Mutational analysis of a minibinder against an IrrE N-terminal-like domain-containing protein

The binder covers a mostly helical surface of an IrrE N-terminal-like domain-containing protein, where nonpolar side chains lie beside a short strand, loops and a few charged groups. All structures and outcomes described here are computed, and none is measured experimentally.

Target sequence: MKIPNKVKVGAIDYDVEMKPFIEANGSRNYQGACEYTKTEISILEDISEERKQDTFIHELTHAIFYEAGFEDQDEDVINRIGKVLHQVIEDNDFK

Starting binder, 92 residues: GLFLLDELIKFILKSAKDEEQREFIEAMMAIVEEAIEVLLSMFPDFPDGDSEKLKEKFRKEFFEDLADLLKDRFGIDFSKEKDKYEKKKKKN

In silico complex, binder last:
């Protein structure tokens, strides 16, 4: 799967950026972030391509939940839905 | 096929014991729809005439994981209802 530079979620276009570090909640231990107010998905650039794809789908799932109106999000639910979404992308004729 | 999947979803909603469970199930259904629209947006060369079939395929593929999630989170078991859905599938 190619990671796009922009993705439309609901009515909102999110920018997708590779970054040298990602800081959230005073920590730099994150491989990705979804910033709803900036409409931005960030992915750590110094990780494997497979990890970047997994991270992108995870953060995209956060954006999908938020833009569908769900501001309270459980990471276990995000992980489960994200895995299904990634599997569906890989199993279909998306190129 | 597609009509029977909608009836199964309605049954899942009726299985909710309280508003929290119903809201969660409705939330997951809305998430599936939004995810489908995101995928179609990311891949604009996908034929428009097949989009409804793609949506139903995604709904089916999400169903098993949703059923497991609801079982794990709320203790709701859909295995018997899943069997009823498959047995009600009519042939021509």
């Amino acid at each position: 799967m190619k990671i796009p530079n922009k993705v439309k979620v609901g009515a909102i276009d999110y920018d997708v950026e590779m970054k040298p570090f990602i800081e959230a909640n005073g920590s730099r231990n994150y491989q990705g972030a979804c910033e709803y107010t900036k409409t931005e998905i960030s992915i750590l650039e110094d990780i494997s391509e497979e990890r970047k794809q997994d991270t992108f789908i995870h953060e995209l799932t956060h954006a999908i939940f938020y833009e569908a109106g769900f501001e309270d999000q459980d990471e276990d639910v995000i992980n489960r839905i994200g895995k299904v979404l990634h599997q569906v992308i890989e199993d279909n004729d998306f190129k | 096929g597609l009509f029977l999947l909608d009836e199964l979803i309605k049954f899942i909603l009726k299985s909710a014991k309280d508003e929290e469970q119903r809201e969660f199930i409705e939330a997951m259904m809305a998430i599936v729809e939004e995810a489908i629209e995101v995928l179609l947006s990311m891949f604009p060369d996908f034929p428009d005439g097949d989009s409804e079939k793609l949506k139903e395929k995604f709904r089916k593929e999400f169903f098993e994981d949703l059923a497991d999630l609801l079982k794990d989170r709320f203790g709701i078991d859909f295995s018997k209802e899943k069997d009823k859905y498959e047995k009600k599938k009519k042939k021509n």

Binder helix 2 lies across target V9, L60, I64, F65 and F70. Helix 3 runs along target V84, V88 and F94 and forms salt bridges with target D74 and R80. Each mutant is made from, and compared with, the best design so far, called the working design. Residues belong to the binder unless marked as the target's.

F43R with F58W is predicted to stabilize the complex. On helix 3, the larger tryptophan keeps the contacts with target V88 and F94 and adds target N92, while loop position 43 stays against target F94. The broader ring may cover this patch better, although the two effects are not separated. Both mutations are kept.

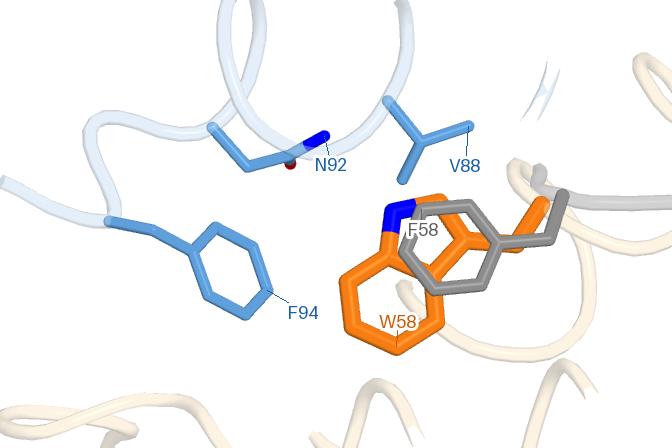
F58W beside target V88, N92 and F94, with the old side chain in gray, the new one in orange and target residues in blue. Dashes in these pictures mark polar contacts in a single prediction; the description keeps to bonds found in a majority of the models.

K53Y is computed to be about neutral and is not adopted. Neither lysine nor tyrosine at this helix 3 position makes a lasting contact with the target.

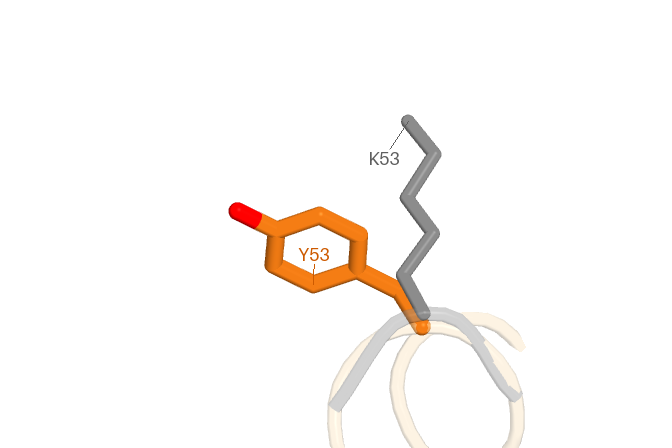
K53Y, with no target residue near enough to draw.

The mutant E61V/F62Y/D68G is predicted to bind far worse and has no reliable bound model. In the working design, E61 sits near the like-charged target D91, F62 rests on target I81, V84 and L85, and D68 grazes target R80. A hydroxyl in that nonpolar patch, or a flexible glycine in helix 3, could outweigh any relief of charge repulsion.

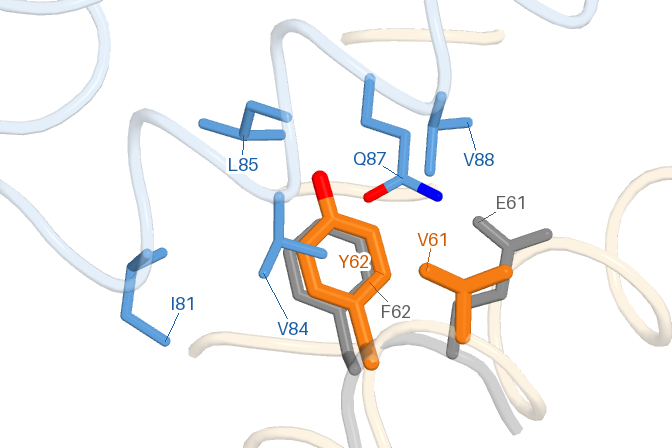
F62Y and E61V with target I81, V84, L85, Q87 and V88.

M28D with M42Q is predicted to destabilize the complex greatly, leaving the binder's placement uncertain. Both methionines are on helix 2, M28 against target V77 and I81, and M42 against target V7, F56 and F94. Burying charged or polar groups there probably costs hydration that these partners cannot repay.

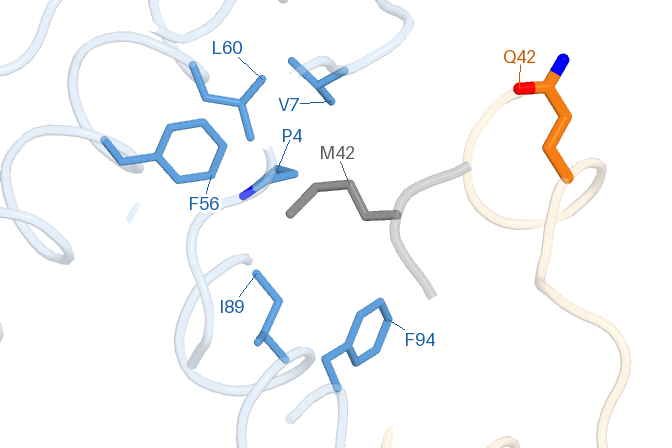
M42Q, overlaid on the working design's pose, with target P4, V7, F56, L60, I89 and F94.

L39Y is computed to be strongly unfavorable, and no dependable binding mode emerges. The helix 2 leucine nestles among target L85, V88, I89 and F94. Tyrosine is likely too bulky or too polar for that space.

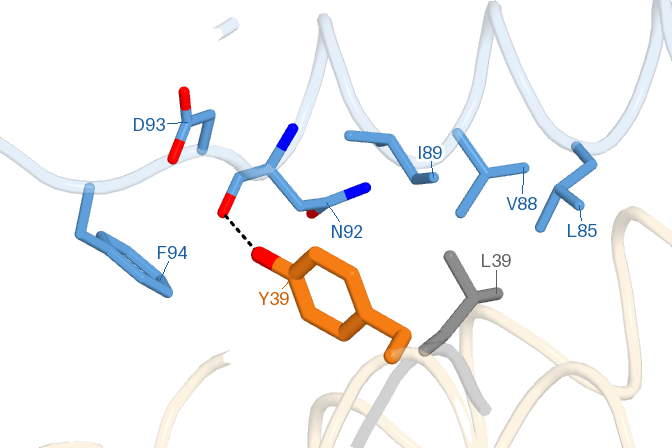
L39Y among target L85, V88, I89, N92, D93 and F94.

L39F with D72E is predicted to bind far worse, again without a trustworthy complex. The mutations disturb both the leucine site and the aspartate that pairs with target R80. Phenylalanine has no hydroxyl, so ring bulk at 39 is a plausible problem, though D72E may contribute.

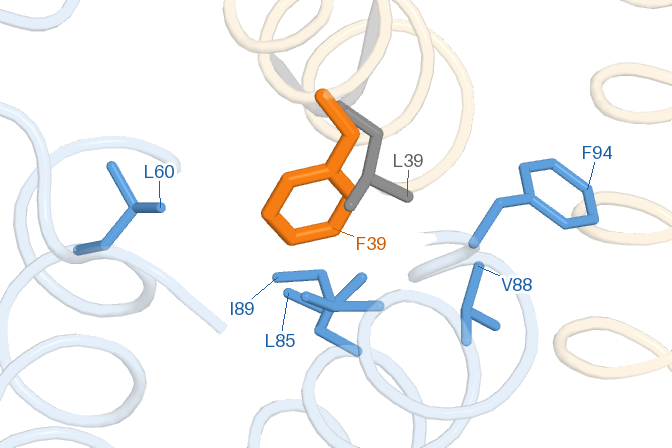
L39F among target L60, L85, V88, I89 and F94.

D65E is computed to be favorable. The helix 3 aspartate contacts only target V84, whereas glutamate also lies against target R80 and forms a salt bridge with it. One extra methylene apparently brings the same charge within reach. E65 enters the working design.

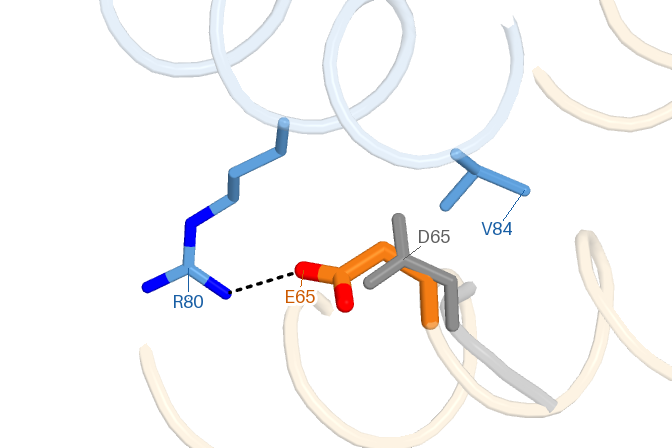
D65E with target R80 and V84.

Together, A27G, A30K and I31A are predicted to stabilize the complex. Position 27 nearly loses target F70, position 30 shifts from target F70 to A68, and position 31 keeps target F65 while releasing F70. Elsewhere, M28, E34 and M42 gain target F70, V9 and M1, respectively. Smaller side chains may let helix 2 settle differently, but no single mutation can be credited. All three are kept.

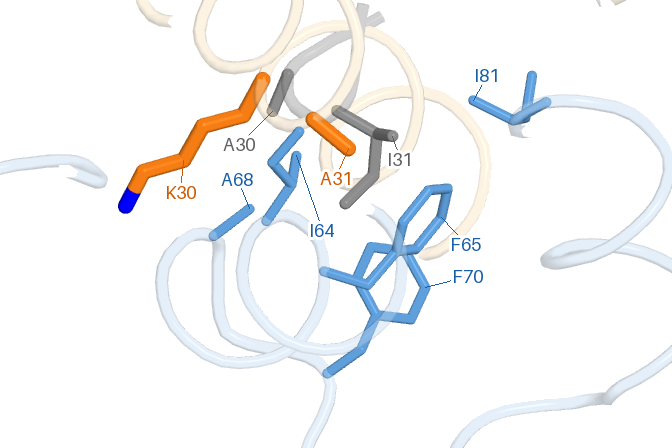
I31A and A30K with target I64, F65, A68, F70 and I81.

The mutant M28F/E34I/F46E/F78L is predicted to bind better. I34 gives up glutamate's hydrogen bond to the target G10 backbone but extends its packing from target V9 and I64 to include G10, E67 and A68. F28 retains target F65 and I81 and loses target F70 and V77. Positions 46 and 78 have no persistent contacts before or after. Wider nonpolar coverage at 34 is a likely contributor, and all four mutations are carried forward.

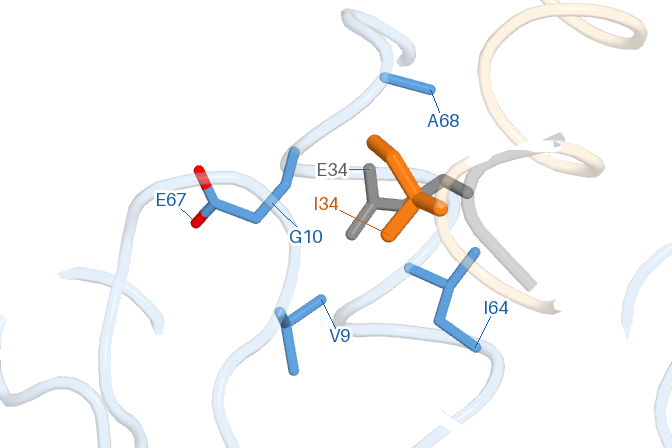
E34I with target V9, G10, I64, E67 and A68.

Combining I34K, L54H, L69E and D72E is computed to be highly unfavorable. K34 holds only target E67 and A68, and F28 loses target F65. E69 gains a salt bridge with target R80, E72 preserves one, and position 54 still only brushes target N92. The added pairing seemingly cannot offset the lost nonpolar packing or the cost of a charge beside target V77.

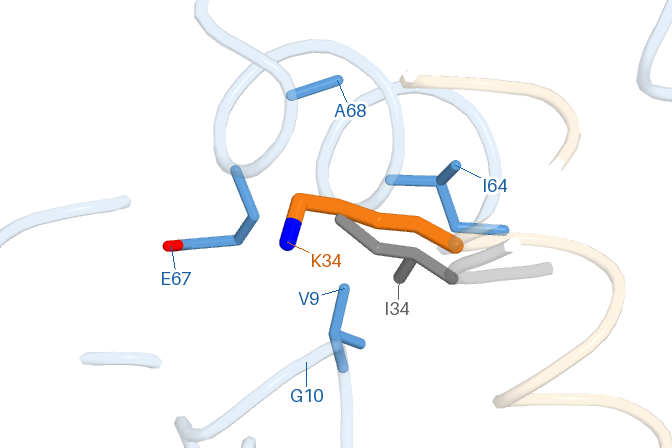
I34K with target V9, G10, I64, E67 and A68.

R43F, D50K and L69I leave predicted binding essentially unchanged and are not adopted. Position 43 exchanges target F94 for I89 and N92, I69 adds target I81 to V77 and R80, and position 50 stays out of the interface. M42 loses target F56, so gains and losses may cancel.

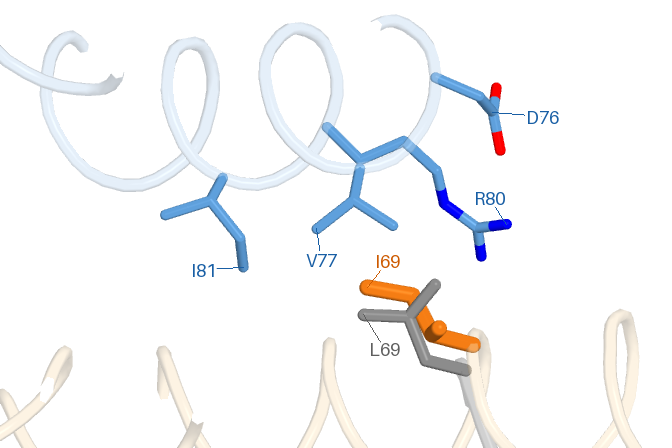
L69I with target D76, V77, R80 and I81.

The set F28W/A31L/L39Q/F62Y is predicted to destabilize the complex severely. W28 trades target F65 for F70, and L31 spreads from target F65 onto I64, A68 and F70. Q39 loses target I89, while Y62 keeps phenylalanine's partners. Polar groups at 39 and 62 may be costly even where contact persists, and the added bulk at 28 and 31 may crowd helix 2.

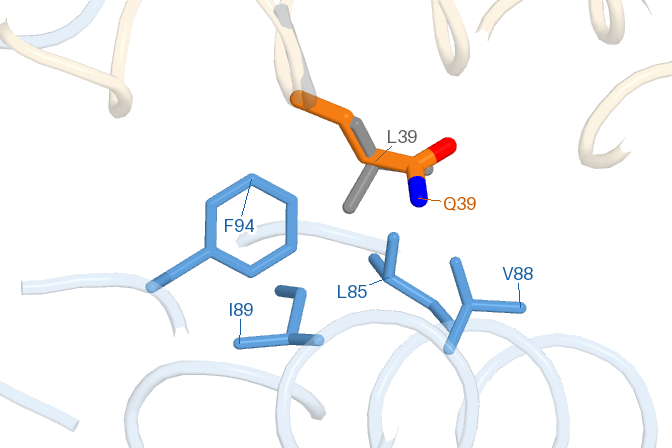
L39Q with target L85, V88, I89 and F94.

With L54R and F62N, the binder is predicted to bind far worse and cannot be placed with confidence. L54 only skims target N92, whereas F62 covers target I81, V84 and L85. Replacing that ring with a small amide is therefore the likelier cause.

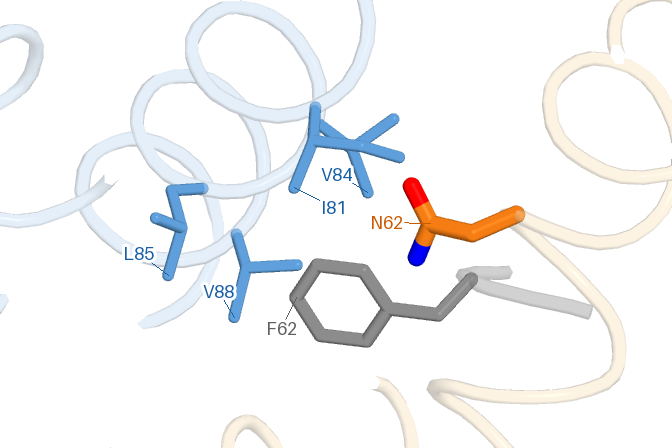
F62N, overlaid on the working design's pose, with target I81, V84, L85 and V88.

The mutant F24G/F28M/E65Y/D68P is computed to be very unfavorable. G24 almost leaves target F70, positions 28 and 62 lose target I81, and Y65 gives up all of glutamate's contacts, including the salt bridge with target R80. Proline at 68 removes only a marginal contact but may distort helix 3.

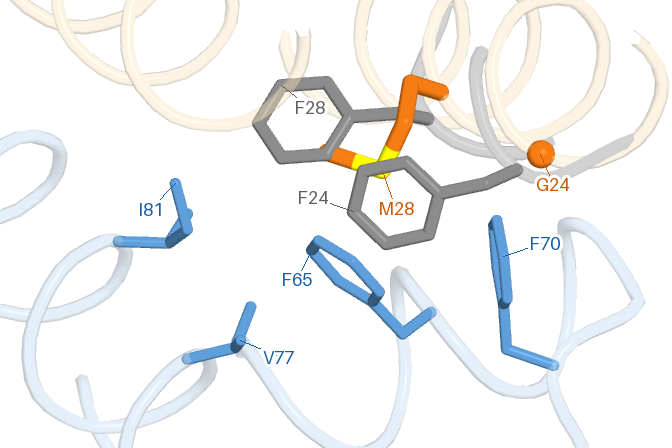
F28M and F24G with target F65, F70, V77 and I81.

W58Y is predicted to bind worse. Tyrosine keeps target V88 and N92 but no longer reaches target F94, which suggests that this contact is part of tryptophan's value.

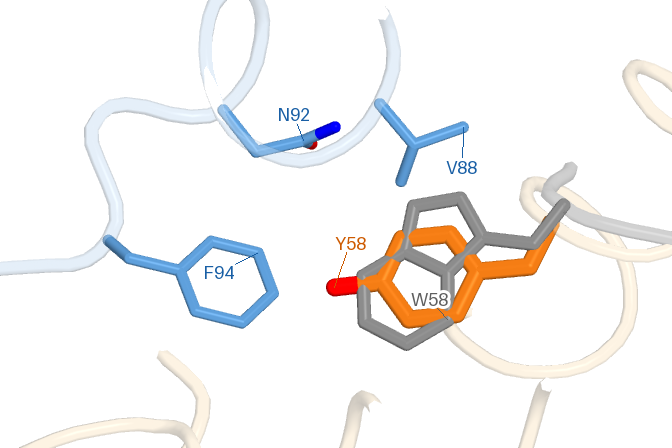
W58Y with target V88, N92 and F94.

K71L is computed to make little difference and is not kept. Neither side chain at this helix 3 position steadily engages the target, and the accompanying loss of contact between M42 and target M1 has no evident cost.

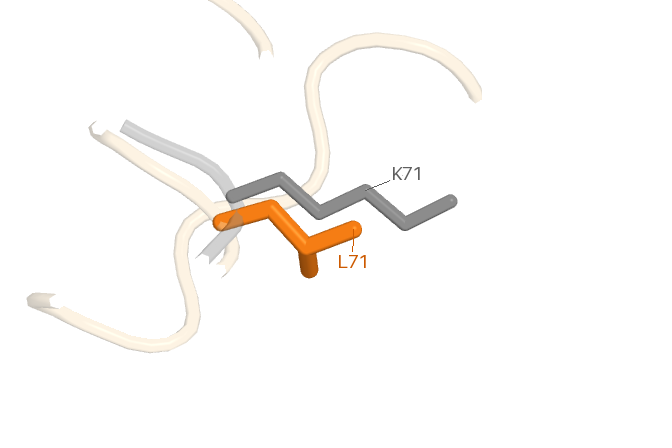
K71L, with no target residue near enough to draw.

The mutant R43F/W58M/L69I is predicted to bind about as well as the working design, which stays in place. F43 extends from target F94 to M1, I89 and K95, I69 adds target I81, and M58 keeps target V88 and F94 without N92. Methionine may suffice because it retains target F94, or the other mutations may compensate for it.

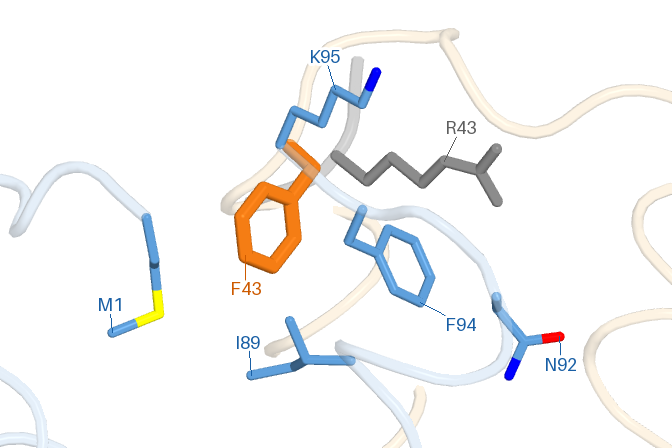
R43F with target M1, I89, N92, F94 and K95.

The best design carries A27G, M28F, A30K, I31A, E34I, F43R, F46E, F58W, D65E and F78L. It is predicted to bind far better than the starting binder, and its interface is modelled with confidence.

Final sequence: GLFLLDELIKFILKSAKDEEQREFIEGFMKAVEIAIEVLLSMRPDEPDGDSEKLKEKWRKEFFEELADLLKDRFGIDLSKEKDKYEKKKKKN

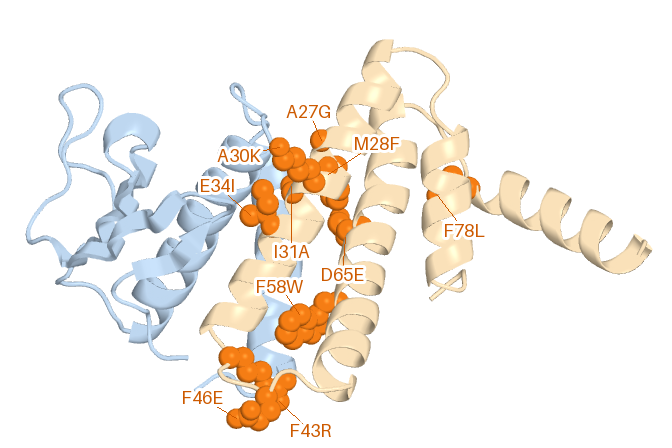
The final complex, with the target in pale blue, the binder in pale orange and side chains that differ from the start as orange spheres.

Against this target, the predictions favor a nonpolar face on two helices, with charge pairs at its edge. On helix 2, they favor isoleucine at 34 over target V9 and I64, leucine at 39 among target L85, V88, I89 and F94, and nonpolar residues at 24, 28, 38 and 42, alongside small ones at 27 and 31. On helix 3, they favor a side chain at 58 that spans target V88 and F94, phenylalanine at 62, and glutamate at 65, long enough to pair with target R80. D72 and R73 complete the edge with salt bridges to target R80 and D74.

The predictions disfavor aromatic residues at 39 and tyrosine at 58. With less certainty, because the evidence comes from combined mutations, they also disfavor introducing polar or charged groups at 28, 34, 39, 42 and 62, or proline within helix 3. Mutations at positions away from the target, such as 53 and 71, are expected to change little.